Designing a nanobody against a clostridial DUF1893 protein

The target is a DUF1893 domain-containing protein from Clostridia, possibly just one domain of it.

Target sequence: MNKQLTDLEIAKDLLYQENLTICIVKNGSVIHKSNQKGIYPMYEAITEKYQQLGGASVADRVIGRAAAMLNVYANTQDVFSEIVSKSAETILHNNEINLSYNQSVPYIKNRSQDDLCPIEKISSKVADTDYVILMSKIKEFLISVKILQEN

Starting nanobody: QVQLQESGGGLVQPGGSLTLSCAASGYTLSDYDNGWFRQAPGKENEGVAAILTNGGRQTYADSVKGRFTISRDNAKDTVYLRMNSLKPEDTAIYYCASFVWDKALGTFIRYWGQGTQVTVSS

A model of the two together, with the target as the first chain:
Amino acid sequence: MNKQLTDLEIAKDLLYQENLTICIVKNGSVIHKSNQKGIYPMYEAITEKYQQLGGASVADRVIGRAAAMLNVYANTQDVFSEIVSKSAETILHNNEINLSYNQSVPYIKNRSQDDLCPIEKISSKVADTDYVILMSKIKEFLISVKILQEN
Amino acid sequence: QVQLQESGGGLVQPGGSLTLSCAASGYTLSDYDNGWFRQAPGKENEGVAAILTNGGRQTYADSVKGRFTISRDNAKDTVYLRMNSLKPEDTAIYYCASFVWDKALGTFIRYWGQGTQVTVSS
């Protein structure tokens, strides 16, 4: 029984067992995992492994609009999140990505709870099919917060 | 040289249909993600539809889903946009584009067509 876990079940189990923020599984194998917060783990999966992501299952603790758009761009199949924003729900549903979640919220807020998180703000100004623009803006943000280097 | 050439634009009445074509030369179309973008007067450029090299997933803007269909013929290096149930709000210059992430440069390589006008008017 347990040796026939779905990719999504494996991803969810590892999310909790290894205290990850994201785990991506395809054909029974982990192809990407991270405990870093924010959009960078999903951005990294795309820039490093784009061709491997199609049909994969993703367990990601928090999915806002940007992460949903990146899942569509990556062509993932099944997604679980603890927290999903309403716009992310709509994007994933409209693109026939199977979503399960613990909680739906109107939008992903910053740490102070008085405004949108930076990536929610960025993605709100990008049309939901403009993946090139989104990735470019995410890169600029990641440089600005010193996660990536210019060069 | 790399080139994208759109065709099939024109004037059509509300509720009508058009099919746009985008022929690529100088590269292999299937190695790239391919998309259609549009720009109406006084508005920002918006993505309309894409067909992704990763698994061939087709994606659509909410405003066109159910009415527009993107497809690709790899043997002809051509991308199509079939547009049905056209509305005045669909009036725009339509551009095709090809894009792929270049890991070494850390950015997308992008090729754009010259655009084709679609006008939906009574």

Residues are numbered sequentially along each chain, without an antibody scheme. All structures and outcomes here are computed, not measured.

The starting nanobody rests its three binding loops on a largely helical surface. Asp33 in CDR1 hydrogen-bonds to target Tyr50 and Tyr73. In CDR2, Asn54 and Arg57 bond to the target's backbone near its Asn75. CDR3 lays Phe99, Trp101 and Phe108 over a patch including target Val132 and Met135, while its Lys103 pairs with target Glu48. Each step alters the baseline, the best nanobody so far.

Problem: What do p.Asp33Asn in CDR1 and p.Gly55Leu in CDR2 do together?

Solution: Predicted affinity increases, and both changes enter the baseline. Neutral Asn33 keeps the hydrogen bond to target Tyr73 but loses the packing there and the bond to Tyr50. Gly55 only grazed target Asn75, whereas Leu55 rests against target Gly54. Covering that exposed backbone may help, though neither change is tested alone.

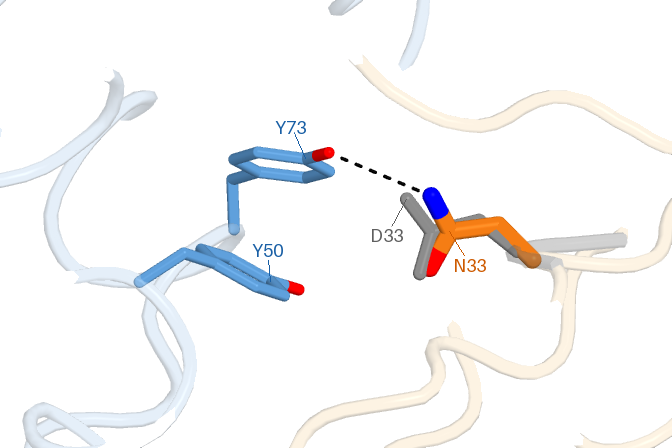
The p.Asp33Asn change beside target Tyr50 and Tyr73, with the old side chain gray, the new orange and target residues blue. In every panel, a dashed line is a polar contact in that particular model; the discussion ignores those that don't recur across predictions.

Problem: How does p.Asn54Arg fare in CDR2?

Solution: Predicted affinity decreases sharply, with no reliable binding pose. Asn54 hydrogen-bonded to the backbone of target Tyr50, Gly54 and Ala74. Arginine is probably too long to reproduce that close fit.

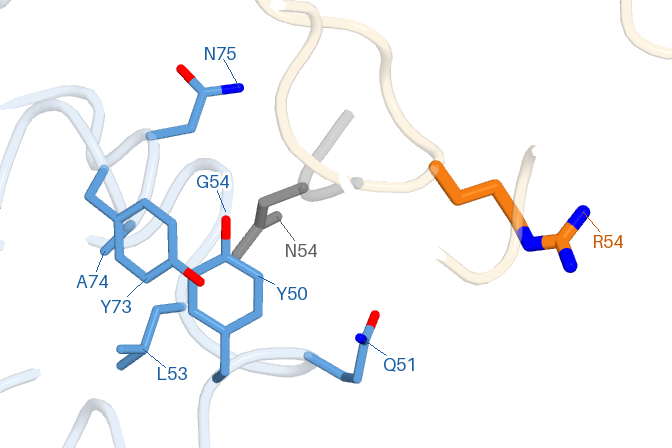
The p.Asn54Arg variant overlaid on the earlier pose, near target Tyr50, Gly54 and Ala74.

Problem: What follows from p.Leu55Phe in CDR2?

Solution: A large decrease in predicted affinity. Phenylalanine lies against target Gly54 just as leucine did, so the contacts leave the loss unexplained.

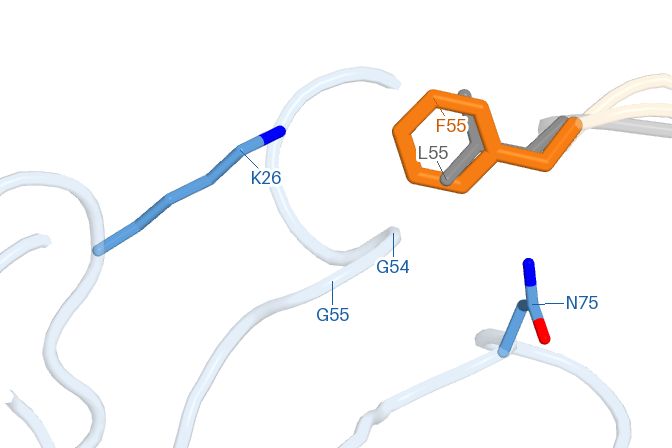
The p.Leu55Phe change near target Gly54 and Asn75.

Problem: What happens with p.Leu52Ile in CDR2 and p.Phe99Leu in CDR3?

Solution: Predicted affinity decreases steeply, and the pose becomes uncertain. Leu52 sat against target Tyr73, and Phe99 against target Val132. Both replacements remain hydrophobic, suggesting that shape matters at one or both sites.

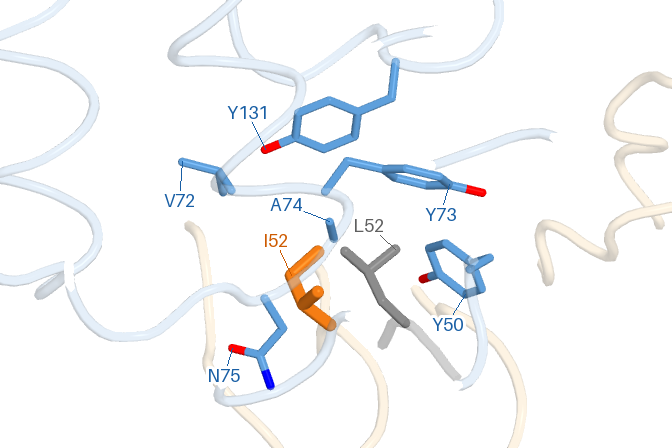
The p.Leu52Ile change near target Val72, Tyr73 and Tyr131.

Problem: How does p.Asn33Trp in CDR1 combine with p.Arg57Met in CDR2?

Solution: Predicted affinity decreases greatly, and no dependable complex emerges. Asn33 bonded to target Tyr73, and Arg57 to target Asn75 and the backbone of Val72 and Asn95. Tryptophan may crowd its site, while methionine cannot donate arginine's hydrogen bonds.

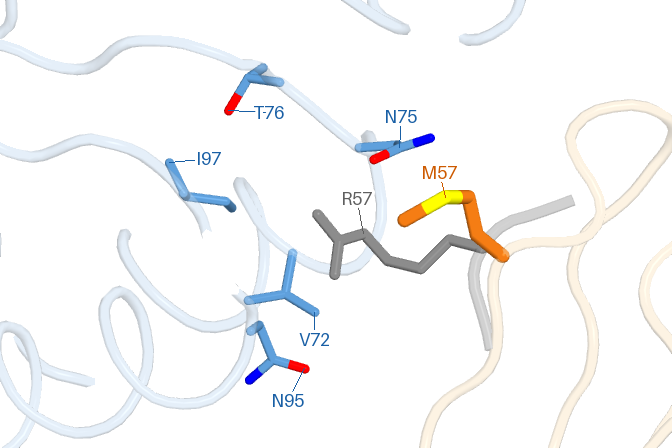
The p.Arg57Met variant overlaid on the earlier pose, near target Val72, Asn75 and Asn95.

Problem: What about p.Asn54Lys with p.Arg57Ser, both in CDR2?

Solution: The decrease in predicted affinity is large, and the placement is unreliable. Both original side chains bonded to the target's backbone. Lysine may overshoot those partners, and serine may fall short.

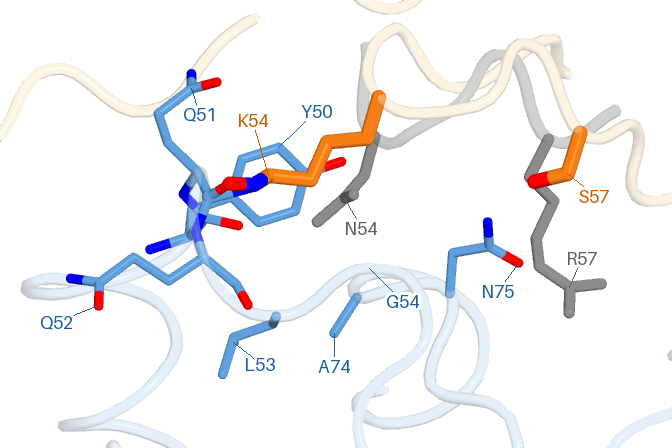
The p.Asn54Lys and p.Arg57Ser changes, with target Tyr50, Gly54 and Asn75.

Problem: What does p.Thr53Ile do in CDR2?

Solution: It increases predicted affinity and joins the baseline. Threonine only brushed target Tyr50 and Gln51, while isoleucine packs against both, plausibly burying more nonpolar surface. Binder Asn33 regains its bond to target Tyr50, and binder Asn54 trades its bond to target Gly54 for packing.

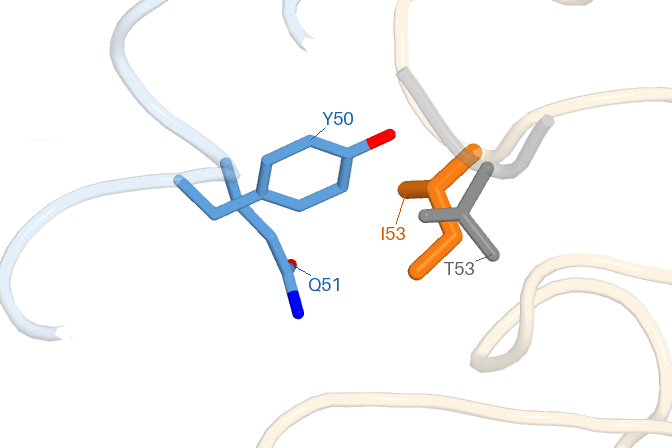
The p.Thr53Ile change beside target Tyr50 and Gln51.

Problem: Where do p.Asn54Gln in CDR2 and p.Gly106Asp in CDR3 lead?

Solution: To a sharp decrease in predicted affinity. Asp106 adds a salt bridge to target Lys139, but the longer Gln54 abandons the backbone of target Tyr50 and Ala74 to bond with Gln51. That shift may outweigh the new charge pair, though the effects cannot be separated.

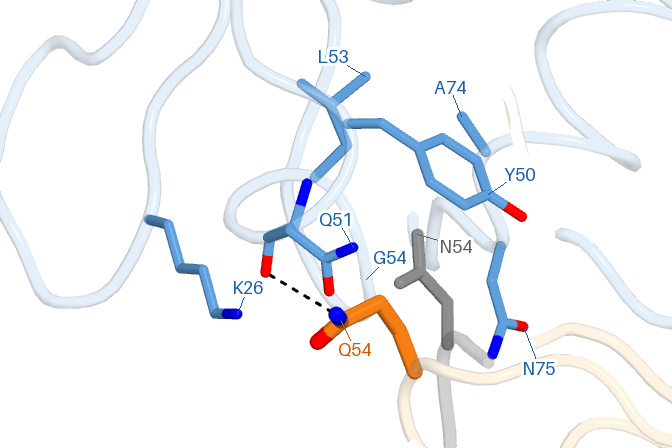
The p.Asn54Gln change near target Tyr50, Gln51 and Ala74.

Problem: How do p.Gly106Glu and p.Phe108Gln affect things from CDR3?

Solution: Predicted affinity decreases heavily, leaving no trustworthy pose. Gly106 bonded through its backbone to target Lys139, and Phe108 lay against target Tyr73, Val132 and Met135. Polar glutamine probably suits that hydrophobic patch poorly, and replacing glycine may strain the loop.

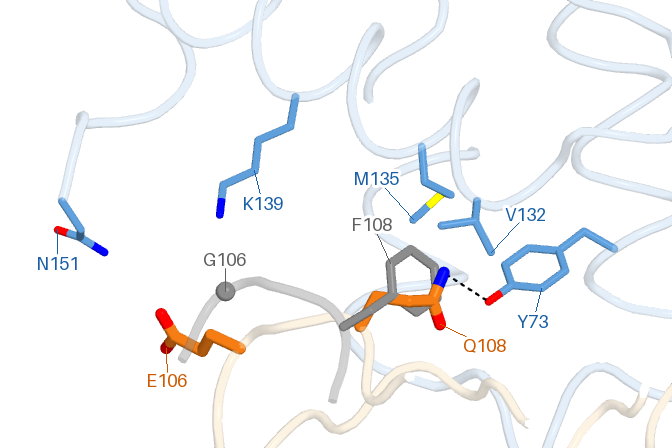
The p.Gly106Glu and p.Phe108Gln changes near target Tyr73, Val132, Met135 and Lys139.

Problem: What is the effect of p.Thr107Gly in CDR3?

Solution: Predicted affinity is essentially unchanged, so the baseline keeps threonine. Neither residue makes lasting contact with the target, which likely explains the indifference.

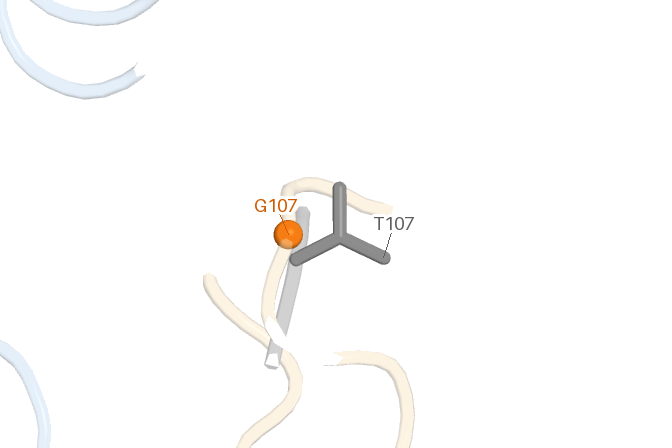
The p.Thr107Gly change, with no target residue close enough to draw.

Problem: What comes of p.Val100Leu and p.Arg110Glu in CDR3?

Solution: Predicted affinity increases, and the baseline takes both. Leu100 reaches target Tyr50, whereas valine had no stable partner. Glu110 gives up most of arginine's contact with target Val132, and the backbone of framework Gly47 gains a bond to target Asp130. The added packing may help, but the credit cannot be divided.

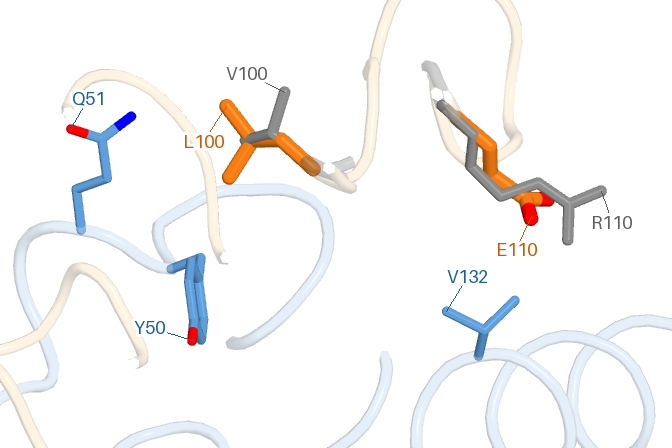
The p.Val100Leu and p.Arg110Glu changes near target Tyr50, Gln51 and Val132.

Problem: How do p.Leu55Ser in CDR2 and p.Gly106Pro in CDR3 fare?

Solution: Predicted affinity decreases sharply, without a settled pose. Serine offers little to replace leucine's packing on target Gly54. Proline restricts the backbone, which could disturb the bond Gly106 made to target Lys139.

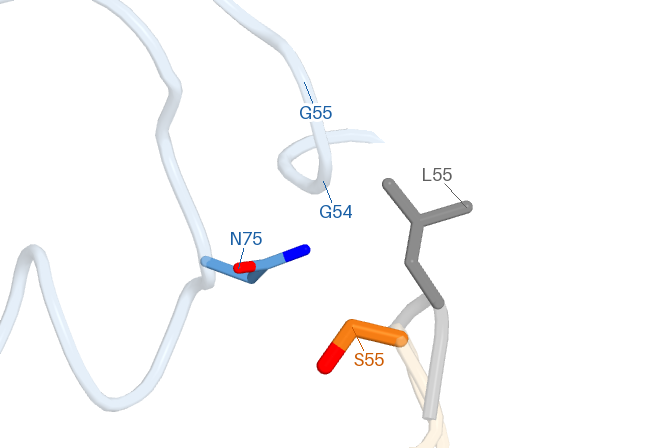
The p.Leu55Ser change near target Gly54, Gly55 and Asn75.

Problem: What happens with p.Ile53Ser in CDR2?

Solution: Predicted affinity decreases. Serine hydrogen-bonds to target Gln51 but loses isoleucine's packing there and on Tyr50. Together with the threonine comparison, this suggests that nonpolar bulk is worth more here than a hydroxyl.

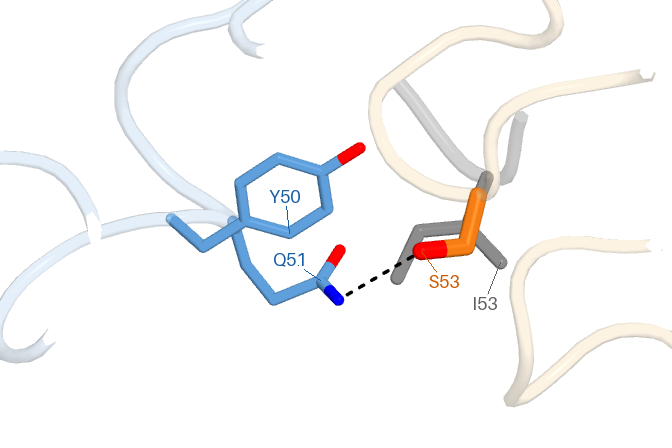
The p.Ile53Ser change beside target Tyr50 and Gln51.

Problem: What results from p.Leu52Tyr in CDR2 with p.Phe108Leu in CDR3?

Solution: A steep decrease in predicted affinity, with the docking left in doubt. Both original residues leaned on target Tyr73. Tyrosine may be too large for position 52, or leucine too small to span the patch Phe108 covered.

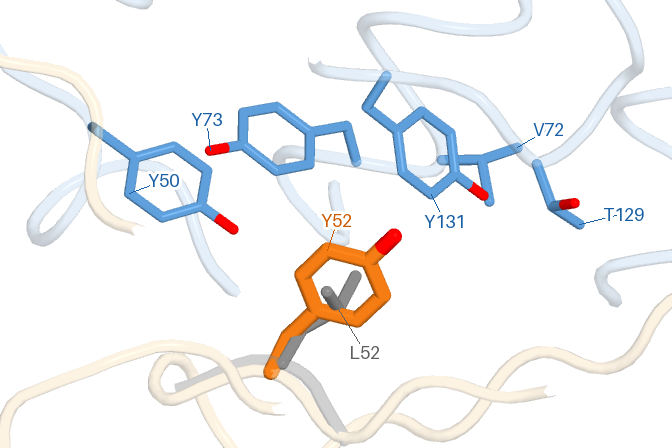
The p.Leu52Tyr variant overlaid on the earlier pose, near target Tyr50, Tyr73 and Tyr131.

Problem: What does p.Asn33Ile do in CDR1?

Solution: It greatly decreases predicted affinity, and no convincing pose remains. Asn33 hydrogen-bonded to target Tyr50 and Tyr73, as the starting aspartate did. Isoleucine's side chain cannot, so these tyrosines appear to need a polar partner.

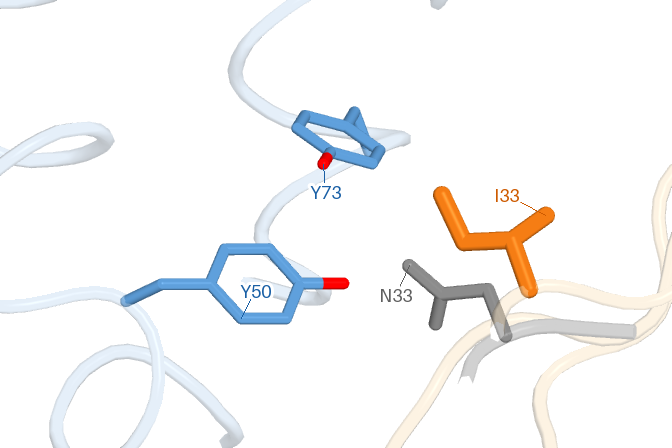
The p.Asn33Ile change beside target Tyr50 and Tyr73.

Problem: How do p.Phe99Tyr and p.Phe108Ser work out in CDR3?

Solution: Predicted affinity decreases. Tyr99 preserves the contact with target Val132. Ser108 also touches that valine but no longer reaches target Tyr73 or Met135, making the missing ring the likelier, though unproven, cause.

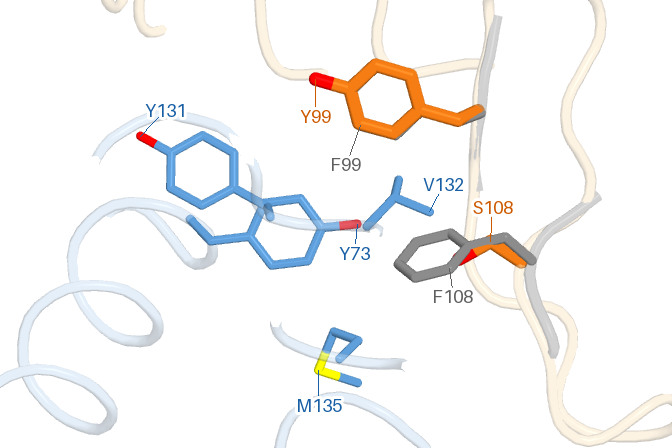
The p.Phe99Tyr and p.Phe108Ser changes near target Tyr73, Val132 and Met135.

Problem: What follows from p.Asn54Ile in CDR2?

Solution: Predicted affinity decreases by a wide margin. Isoleucine packs against target Tyr50, Gln51 and Asn75, but asparagine's bonds to the backbone of target Tyr50 and Ala74 vanish. Similar size is apparently not enough without the amide.

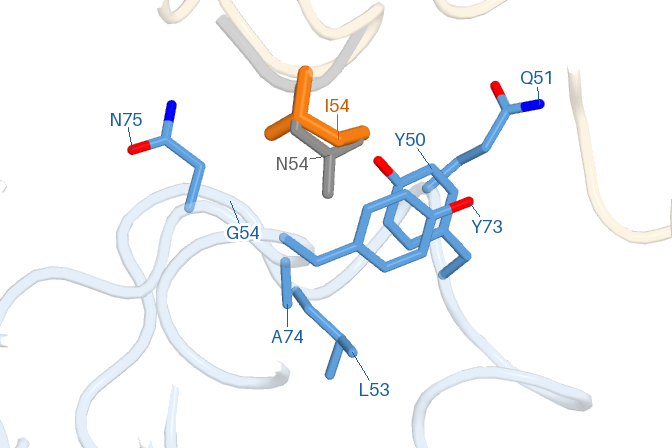
The p.Asn54Ile change near target Tyr50, Gln51, Ala74 and Asn75.

Problem: What do p.Asn54Tyr and p.Arg57Val do together in CDR2?

Solution: They decrease predicted affinity sharply. Tyr54 lies against target Gly54, Gly55 and Asn75, and Val57 against that same asparagine, but the hydrogen bonds at both positions are gone. Binder Ile53 and Leu55 also lose their packing, suggesting a displaced loop.

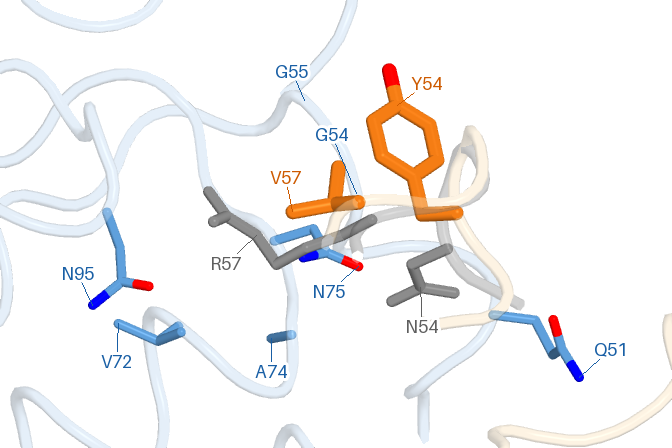
The p.Asn54Tyr and p.Arg57Val changes near target Gly54, Val72, Asn75 and Asn95.

The best design carries p.Asp33Asn, p.Thr53Ile, p.Gly55Leu, p.Val100Leu and p.Arg110Glu. Its interface is confidently modelled, and its predicted affinity is far above the starting nanobody's.

Final nanobody: QVQLQESGGGLVQPGGSLTLSCAASGYTLSDYNNGWFRQAPGKENEGVAAILINLGRQTYADSVKGRFTISRDNAKDTVYLRMNSLKPEDTAIYYCASFLWDKALGTFIEYWGQGTQVTVSS

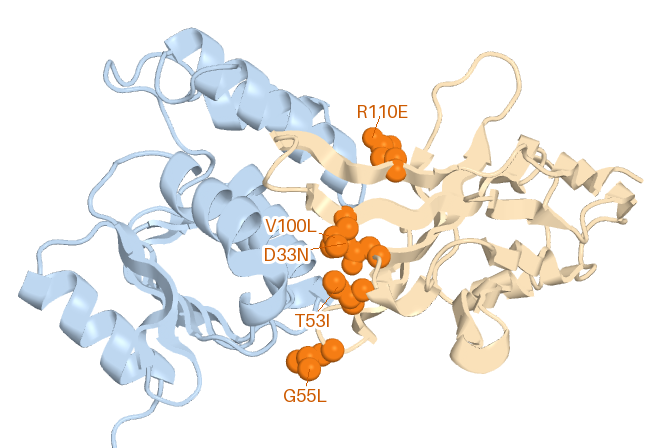
The final complex, with the target pale blue, the binder pale orange and the changed side chains as orange spheres.

The predictions favor short polar side chains at the core: asparagine at binder position 54 for the target's backbone, and a hydrogen-bonding residue at 33 for target Tyr50 and Tyr73. Around these they favor aliphatic packing, most clearly Ile53 against target Tyr50 and Gln51. Leu55 and Leu100 fit that pattern, although each arrived with another change.

They also support keeping binder Arg57 for its backbone bonds, Leu52, Phe99 and Phe108 for packing around target Tyr73 and Val132, and Gly106 beside target Lys139, though these were only changed in pairs. Binder Trp101 and Lys103 make contacts but remain untested, while position 107 tolerates glycine. The changes to avoid, by these predictions, are longer or nonpolar residues at binder position 54, hydrophobic ones at 33, phenylalanine at 55, serine at 53 and probably any loss of the ring at 108.